Variants of an antibody Fv against the ribonuclease VapC

The starting design is an antibody Fv modelled against a largely helical face of ribonuclease VapC from Actinomycetes.

Target sequence: MIYLDTAALVKLIRHEAESAALVDWLDERQGTVLVTSTLAEVEVSRALLRSDPGLLTDVPAVMARVAKYEIDDVVRRTAAAYPSPDLRSLDAIHLATAHAVFGRQLTSFVTYDKRLLAVAEALGLPTDSPGAAGPATP

Starting design: VH: QVQLVQSGAEVKKPGASVKVSCKASGYTFTSHYMHWVRQAPGQGLEWMGYIIPKDDFTKYNEKFKGKATMTSDTSASTAYMELSSLRSDDTAVYYCARYGDDTGFAWAYWGQGTTVTVSS VL: DIVMTQSPSTLSASVGDRVTITCKASQSIVGNVAWYQQKPGKAPKLLISDVSKLQSGVPSRFSGSGSGTEFTLTISSLQPDDFATYFCQQNGWSTFTFGQGTKLEIK

A model of the two together, with the target as the first chain:
């Protein structure tokens, strides 16, 4: 399974610098289920409403291709328990959904947030940021 | 109601060019990709590429690179597809198409088609 | 790119027949298969998206199924209006491929 966070999903709707690489990367992996949190249904629409409200009509088409998982007790407990004080609540929910729900079935956790990537890697999750510029170790 | 209305049939000689138009209505033109499809007489459907009208980004099927040029005019809500250096095997019906809102990028909306005939 | 191989190329059938059209993908795909009907001189009409999701206004005798590399369109009881050409499509994120089509003819 490939987990897409909100930033990755937005790149599938709004054409950004990484979007061409992301769609090509996904096209190479069409045998793999795409998953996200139900949180993303709120976050994608909120992000586009702020930046490009004309793109809101594209949200259903993209979200229909991605399975969404509820923020259940396991996700909430896992998200609350991460020790990193710099991990924001919404990022913790994405991370917990990928980590606690999918775990070993996950073939990639896709995000473009460098801090979230670092936490995911420290947890041993496979990560990708297709089209991101160079190594992200400043 | 989403509508895609294409320009009329064209008859061309080999070596000429043709520009097909697709006028969109019933939605925000910059909110969706516009796809182009070719169908040669008695043949199947071939995806040619798409344009993103918001920023004019284009992706072409490799087969049509150098043959087709896709553009758009957001002020007219119109997409264009130009074919250059026409040959008799460019004779086909050309469609514009847009995906449906909840169809997983399947194309719910099609133009009526534009017949391009290339004959010597 | 994913190649969609459609079979049969031509199918002769009678009104009331159950017909099945098959598309095989060159590699495993998840849920991104559509089916179109096209009548002579007309644009294609979307019948089914996402393997099995019947479009609004499409008769319930049409159904789609499949997974992995094999996908099917079934017409449970053929009607006179169903004589047409049918195409499958793999609709990727940035590339899109059609099967070569199946012409459904009256026997």
């Amino acid at each position: 399974m490939i987990y897409l966070d909100t930033a990755a999903l937005v790149k599938l709707i709004r054409h950004e610098a990484e979007s061409a690489a992301l769609v090509d990367w996904l096209d190479e992996r069409q045998g793999t289920v795409l998953v996200t949190s139900t949180l993303a249904e709120v976050e994608v629409s909120r992000a586009l409403l702020r930046s490009d409200p004309g793109l809101l009509t594209d949200v259903p088409a993209v979200m229909a291709r991605v399975a969404k998982y509820e923020i259940d007790d396991v996700v909430r407990r896992t998200a609350a328990a991460y020790p990193s004080p710099d991990l924001r609540s919404l990022d913790a929910i994405h991370l917990a959904t990928a980590h606690a729900v999918f775990g070993r079935q996950l073939t990639s956790f896709v995000t473009y947030d460098k801090r979230l990537l670092a936490v995911a890697e420290a947890l041993g999750l496979p990560t990708d940021s297709p089209g991101a510029a160079g190594p992200a170790t400043p | 109601q989403v509508q895609l209305v294409q320009s009329g049939a064209e008859v061309k000689k080999p070596g000429a060019s043709v520009k097909v138009s697709c006028k969109a209505s019933g939605y925000t033109f910059t909110s969706h990709y516009m796809h182009w499809v070719r169908q040669a007489p008695g043949q199947g459907l071939e995806w040619m590429g798409y344009i993103i009208p918001k920023d004019d980004f284009t992706k072409y099927n490799e087969k049509f690179k150098g043959k087709a040029t896709m553009t758009s005019d957001t002020s007219a809500s119109t997409a264009y597809m130009e074919l250059s250096s026409l040959r008799s095997d460019d004779t086909a019906v050309y469609y514009c198409a847009r995906y449906g809102d909840d169809t997983g990028f399947a194309w719910a909306y099609w133009g009526q088609g534009t017949t391009v005939t290339v004959s010597s | 790119d994913i190649v969609m191989t459609q079979s049969p190329s031509t199918l002769s059938a009678s009104v009331g027949d159950r017909v099945t059209i098959t598309c095989k993908a060159s590699q495993s795909i998840v849920g991104n298969v559509a089916w179109y009907q096209q009548k002579p001189g007309k644009a294609p009409k979307l019948l089914i998206s996402d393997v099995s999701k019947l479009q609004s206004g499409v008769p319930s005798r049409f159904s789609g199924s499949g997974s992995g590399t094999e996908f099917t369109l079934t017409i449970s009881s053929l009607q006179p209006d169903d004589f047409a050409t049918y195409f499958c499509q793999q609709n990727g994120w940035s590339t899109f491929t059609f099967g070569q089509g199946t012409k459904l003819e009256i026997k």

All structures and effects on binding described here come from structure prediction, and none was measured at the bench. Numbering is sequential along each chain, and binder residues are marked VH or VL.

CDR-L3 sits at the heart of the interface. VL Trp93 lies against target Leu12, Val23, Leu26, Leu34, Val62 and Arg65, while VL Ser94 and Thr95 hydrogen-bond to target Asp27. CDR-L1 pairs its backbone with the target loop at Gln30 and Gly31. CDR-H2 covers target His15 and Ala20 and forms salt bridges to Asp24 and Asp52, and CDR-H1 and CDR-H3 meet the target helix carrying Asp58, Ala61 and Val62. Each trial mutates the incumbent, the best design so far.

1. VH His32 to Arg with VL Gly92 to Tyr is predicted to be strongly deleterious. In the starting design, the histidine rests against target Asp58 and hydrogen-bonds to it, and the glycine backbone bonds to target Arg65. The variant cannot be placed reliably, so its contacts are unknown. A tyrosine may crowd a spot where the backbone approaches the target closely, but either mutation could be responsible.

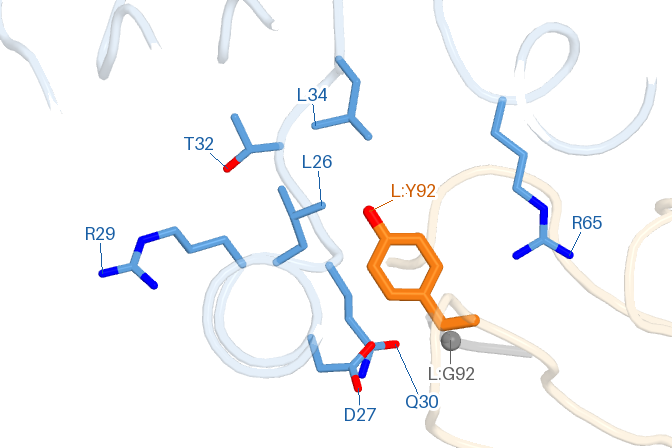
VL Gly92 to Tyr beside target Asp27, Gln30 and Arg65, with the old residue in gray, the new in orange and target residues in blue. Throughout, dashed lines are the polar contacts of just the one model drawn; the text follows the consensus of the predictions, so the two can differ.

2. VH Phe57 to Tyr, VL Asn32 to Arg and VL Ser94 to Arg together score far below the starting design. Before mutation, the phenylalanine covers target His15 and Ala20, the asparagine grazes target Gln30 and Arg65, and the serine sits against target Val23 while bonding to Asp24 and Asp27. Again no trustworthy pose emerges. Arginine might seem a good partner for those aspartates, but it may be too long for a site that serine fits. Its effect is not isolated here.

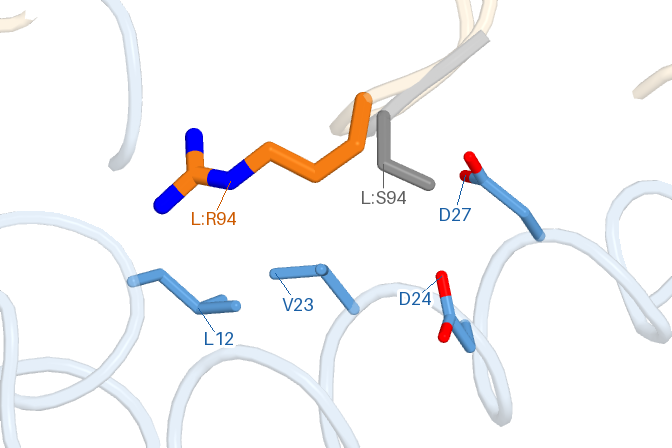
VL Ser94 to Arg, with target Leu12, Val23, Asp24 and Asp27.

3. VH Ser31 to Asn with VH His32 to Asn is predicted to be beneficial, and both are carried forward. The serine only skims the target around Gly54 and Leu55, whereas the longer VH Asn31 settles against Leu55. VH Asn32 keeps the hydrogen bond to target Asp58 but gives up the ring's packing. The added contact at VH 31 is a plausible source of the gain, although neither mutation is tested alone.

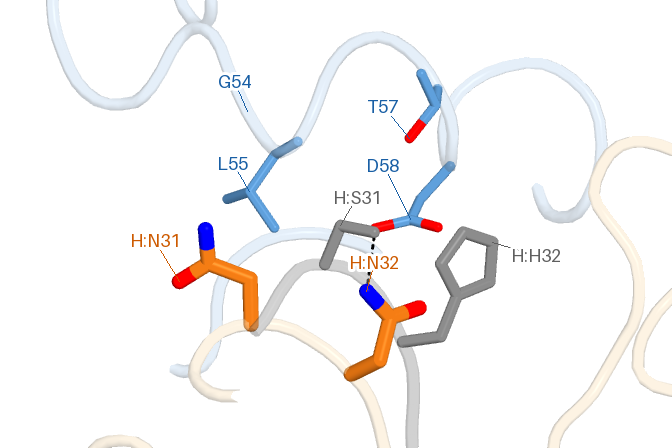
VH Ser31 to Asn and VH His32 to Asn, with target Gly54, Leu55, Thr57 and Asp58.

4. VH Tyr99 to Arg scores far above the incumbent and replaces it. In the design it displaces, the tyrosine leans on target Ala61 and no longer makes its original hydrogen bond to Asp58. Arginine lies against that aspartate and forms a salt bridge with it. Pairing the carboxylate with a positive charge apparently outweighs two losses elsewhere: the backbone bond from VH Asp101 to target Ala61, and the contact of VL Val30 with target Thr32.

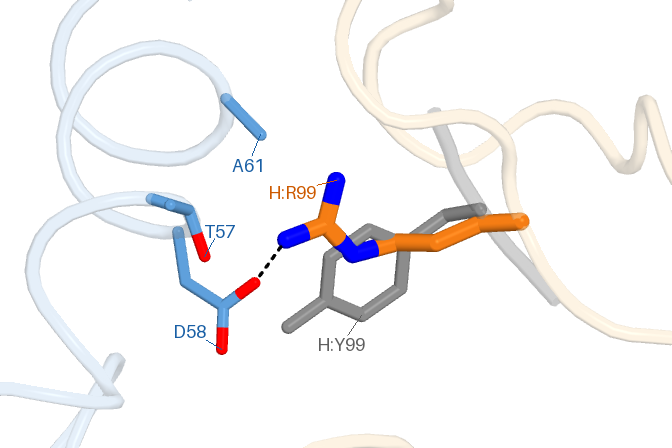
VH Tyr99 to Arg, with target Thr57, Asp58 and Ala61.

5. VH Ile52 to Asn with VL Gln90 to Thr is predicted to be strongly deleterious. The isoleucine presses against target His15, which asparagine hardly reaches, and a hydrogen bond from VH Asp55 to the same histidine also disappears. Threonine, shorter than glutamine, loses the hydrogen bond to target Gln30. VL Ile2 picks up contact with Gln30, but that seems poor compensation for weakening two separate parts of the interface.

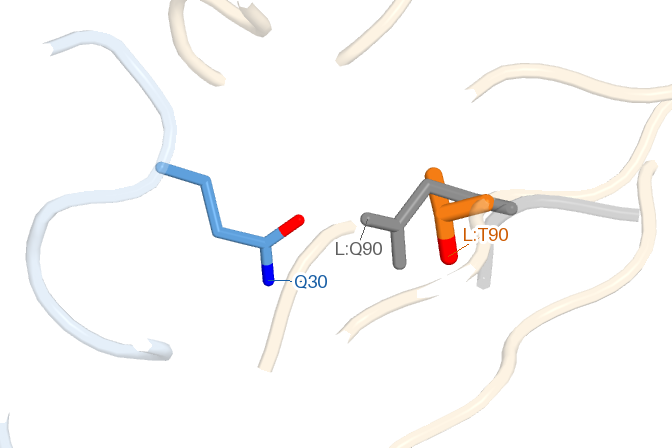
VL Gln90 to Thr, with target Gln30.

6. VH Arg99 to Ser, VH Phe105 to Gln and VL Ile29 to Thr score far below the incumbent. Serine forfeits the salt bridge to target Asp58. Glutamine still meets target Arg65 but abandons Ala61 and Val62, the nonpolar surface that the phenyl ring covers. VL 29 makes only marginal contact either way. Given trial 4, the lost arginine probably matters, and the lost aromatic packing may add to the cost.

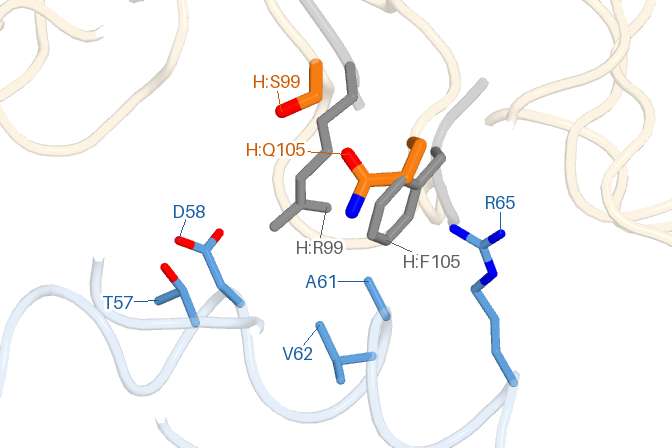
VH Arg99 to Ser and VH Phe105 to Gln, with target Asp58, Ala61, Val62 and Arg65.

7. VL Val30 to Asn is predicted to be neutral, so the incumbent stays. Both residues make the same backbone hydrogen bond with target Gln30. Valine also rests on target Gly31 and Val33, while the asparagine amide bonds to the backbone of target Gln30 and Thr32. This looks like an even exchange of packing for polar contacts.

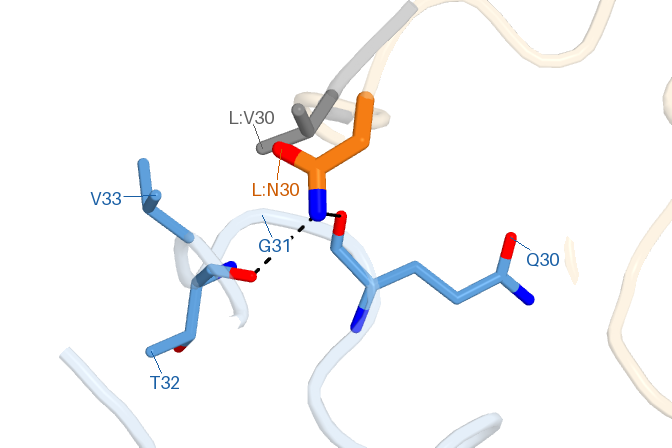
VL Val30 to Asn, with target Gln30, Gly31, Thr32 and Val33.

8. VL Val30 to Ala with VL Gly92 to Leu is predicted to be strongly deleterious. No dependable pose results, so the explanation is tentative. Alanine trims the side chain that meets target Gly31 and Val33, and leucine adds bulk where the binder's backbone bonds to target Arg65. Since VL 30 has tolerated a change, and trial 1 also loses its pose with VL Gly92 replaced, the glycine substitution is the likelier cause.

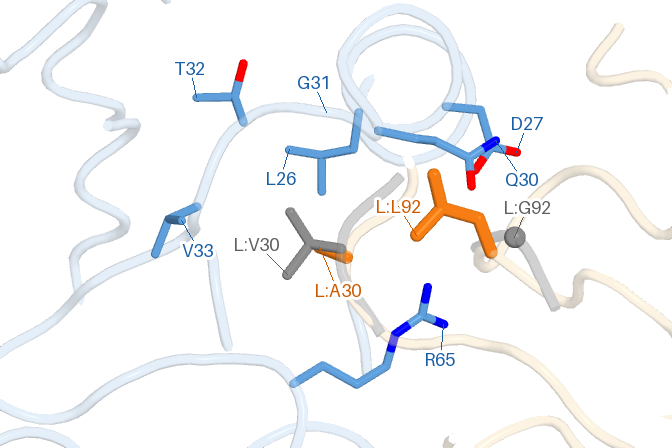
VL Val30 to Ala and VL Gly92 to Leu, laid onto the earlier design's pose, with target Gln30, Gly31, Val33 and Arg65.

9. VH Phe57 to His scores below the incumbent. Both rings lie against target His15 and Ala20, so the contacts alone do not explain the drop. Perhaps the smaller, more polar imidazole covers this patch less effectively and pays more to shed its water.

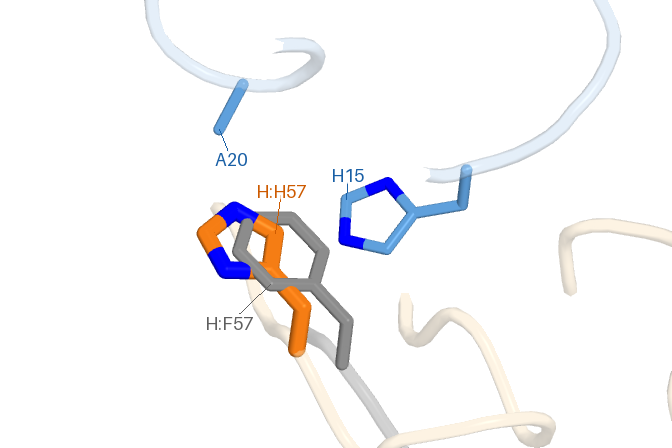
VH Phe57 to His, with target His15 and Ala20.

10. VL Val30 to Trp scores level with the incumbent and is not kept. The indole spreads across target Leu26, Gln30, Gly31 and Leu34 and hydrogen-bonds to the backbone of Thr32. VL Ile29 and Trp93 also gain packing, on target Gln30 and Asp27 respectively. However, the backbone pairing with target Gln30 and the contact with Val33 are lost, which may cancel the benefit of a broader footprint.

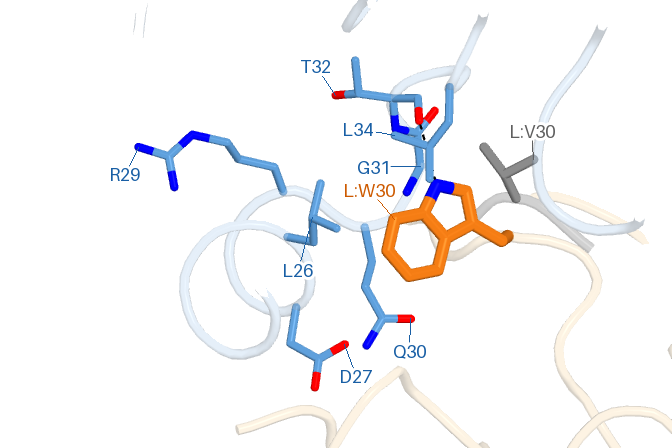
VL Val30 to Trp, with target Leu26, Gln30, Gly31, Thr32 and Leu34.

11. VH Lys54 to Asn with VH Gly104 to Trp is predicted to be deleterious. Asparagine loses the salt bridge to target Asp52. Where the glycine just brushes target Ala61, tryptophan covers Asp58, Ala61 and Val62, but VH Phe105 loses its hold on the latter two. A backbone bond to target Arg65 also passes from VL Asn91 to VL Val30. The new ring seems largely to displace an existing one, though that effect cannot be separated from the lost charge pair.

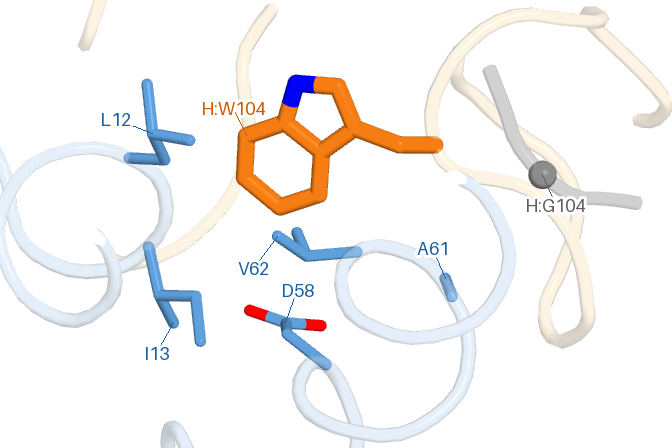
VH Gly104 to Trp, with target Asp58, Ala61 and Val62.

12. VL Thr95 to Ser is predicted to be neutral, and threonine is retained. The backbone hydrogen bond to target Asp27 survives while the side-chain bond is lost. That bond appears dispensable, perhaps because VL Trp93 and Ser94 also engage the aspartate.

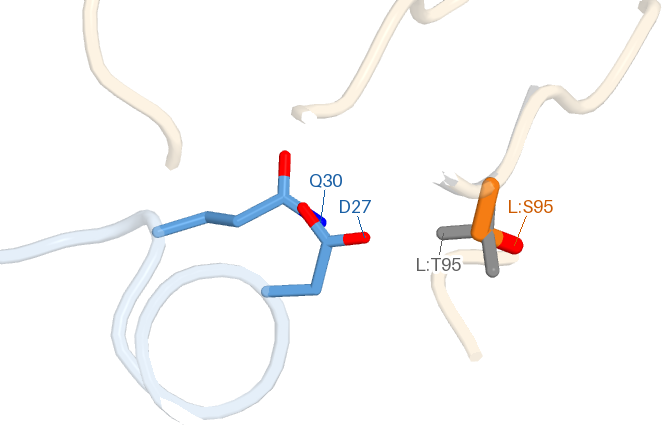
VL Thr95 to Ser, with target Asp27 and Gln30.

13. VH Lys54 to Arg scores about the same as the incumbent, which stands. Arginine preserves the salt bridge to target Asp52 and adds contact with Leu55. Either positive side chain seems adequate, and the extra packing brings no evident advantage.

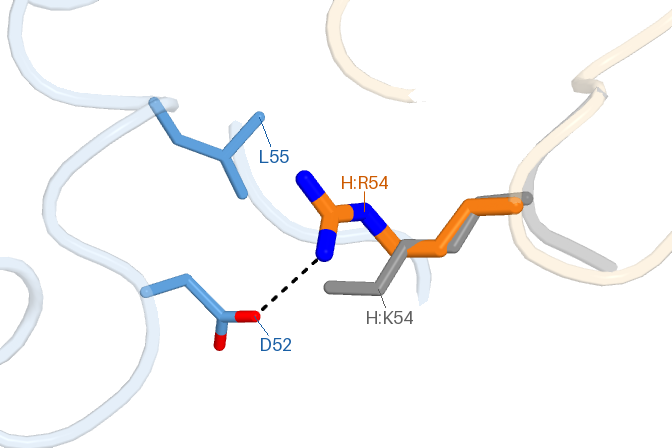
VH Lys54 to Arg, with target Asp52 and Leu55.

14. VH Asn32 to His, VL Val30 to Asn and VL Asn32 to Gly together score above the incumbent, and all are kept. By now VH Asn32 only grazes target Asp58, and the restored histidine is similarly peripheral. VL Asn30 keeps the backbone pairing with target Gln30 and replaces valine's packing with bonds to the backbone of target Gln30, Gly31 and Thr32. VL Gly32 gives up most of the contact with target Arg65. Because VL Asn30 alone is neutral in trial 7, the gain seems to need at least one of the other mutations. The glycine may let CDR-L1 fit the target loop more closely, but this trial cannot show that.

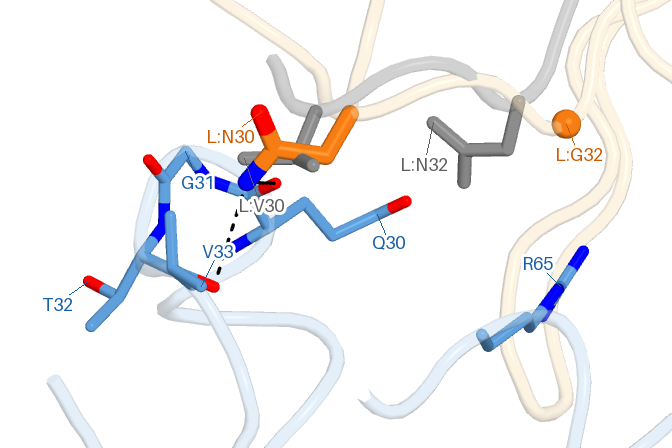
VL Val30 to Asn and VL Asn32 to Gly, with target Gln30, Gly31, Thr32 and Arg65.

The best design overall comes from trial 14. It scores far above the start, has a confidently predicted interface, and carries VH Ser31 to Asn, VH Tyr99 to Arg, VL Val30 to Asn and VL Asn32 to Gly.

Final design: VH: QVQLVQSGAEVKKPGASVKVSCKASGYTFTNHYMHWVRQAPGQGLEWMGYIIPKDDFTKYNEKFKGKATMTSDTSASTAYMELSSLRSDDTAVYYCARRGDDTGFAWAYWGQGTTVTVSS VL: DIVMTQSPSTLSASVGDRVTITCKASQSINGGVAWYQQKPGKAPKLLISDVSKLQSGVPSRFSGSGSGTEFTLTISSLQPDDFATYFCQQNGWSTFTFGQGTKLEIK

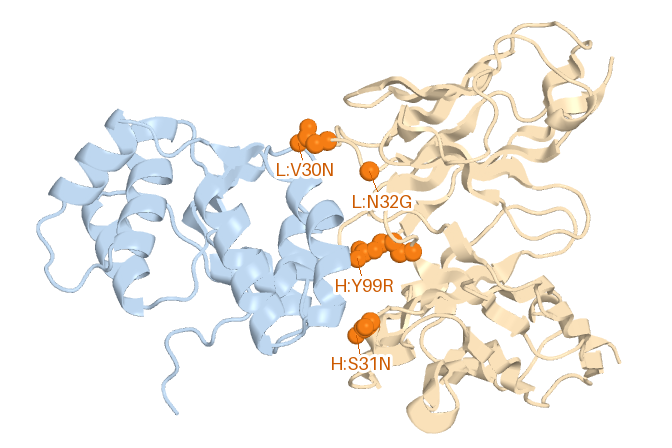
The whole final complex, with the target in pale blue, the binder in pale orange and the side chains that differ from the start as orange spheres.

Against this target, the predictions favor positive side chains opposite the aspartates. The clearest case is arginine at VH 99 for target Asp58. Lysine or arginine serves at VH 54 for target Asp52, and VH Lys59, never varied, pairs with target Asp24. Nonpolar packing comes from VL Trp93, also never varied, and from VH Ile52, Phe57 and Phe105, with phenylalanine preferred to histidine at VH 57. The favored designs keep VL Gln90 bonded to target Gln30, and small residues at VL Gly92 and Ser94, where CDR-L3 bonds to target Arg65, Asp24 and Asp27. VL 30 accepts valine, asparagine or tryptophan, and VL 95 threonine or serine.

The predictions argue against adding bulk at VL 92 or 94, removing the salt bridges, or making the nonpolar VH contacts more polar, although most of that evidence comes from combined mutations.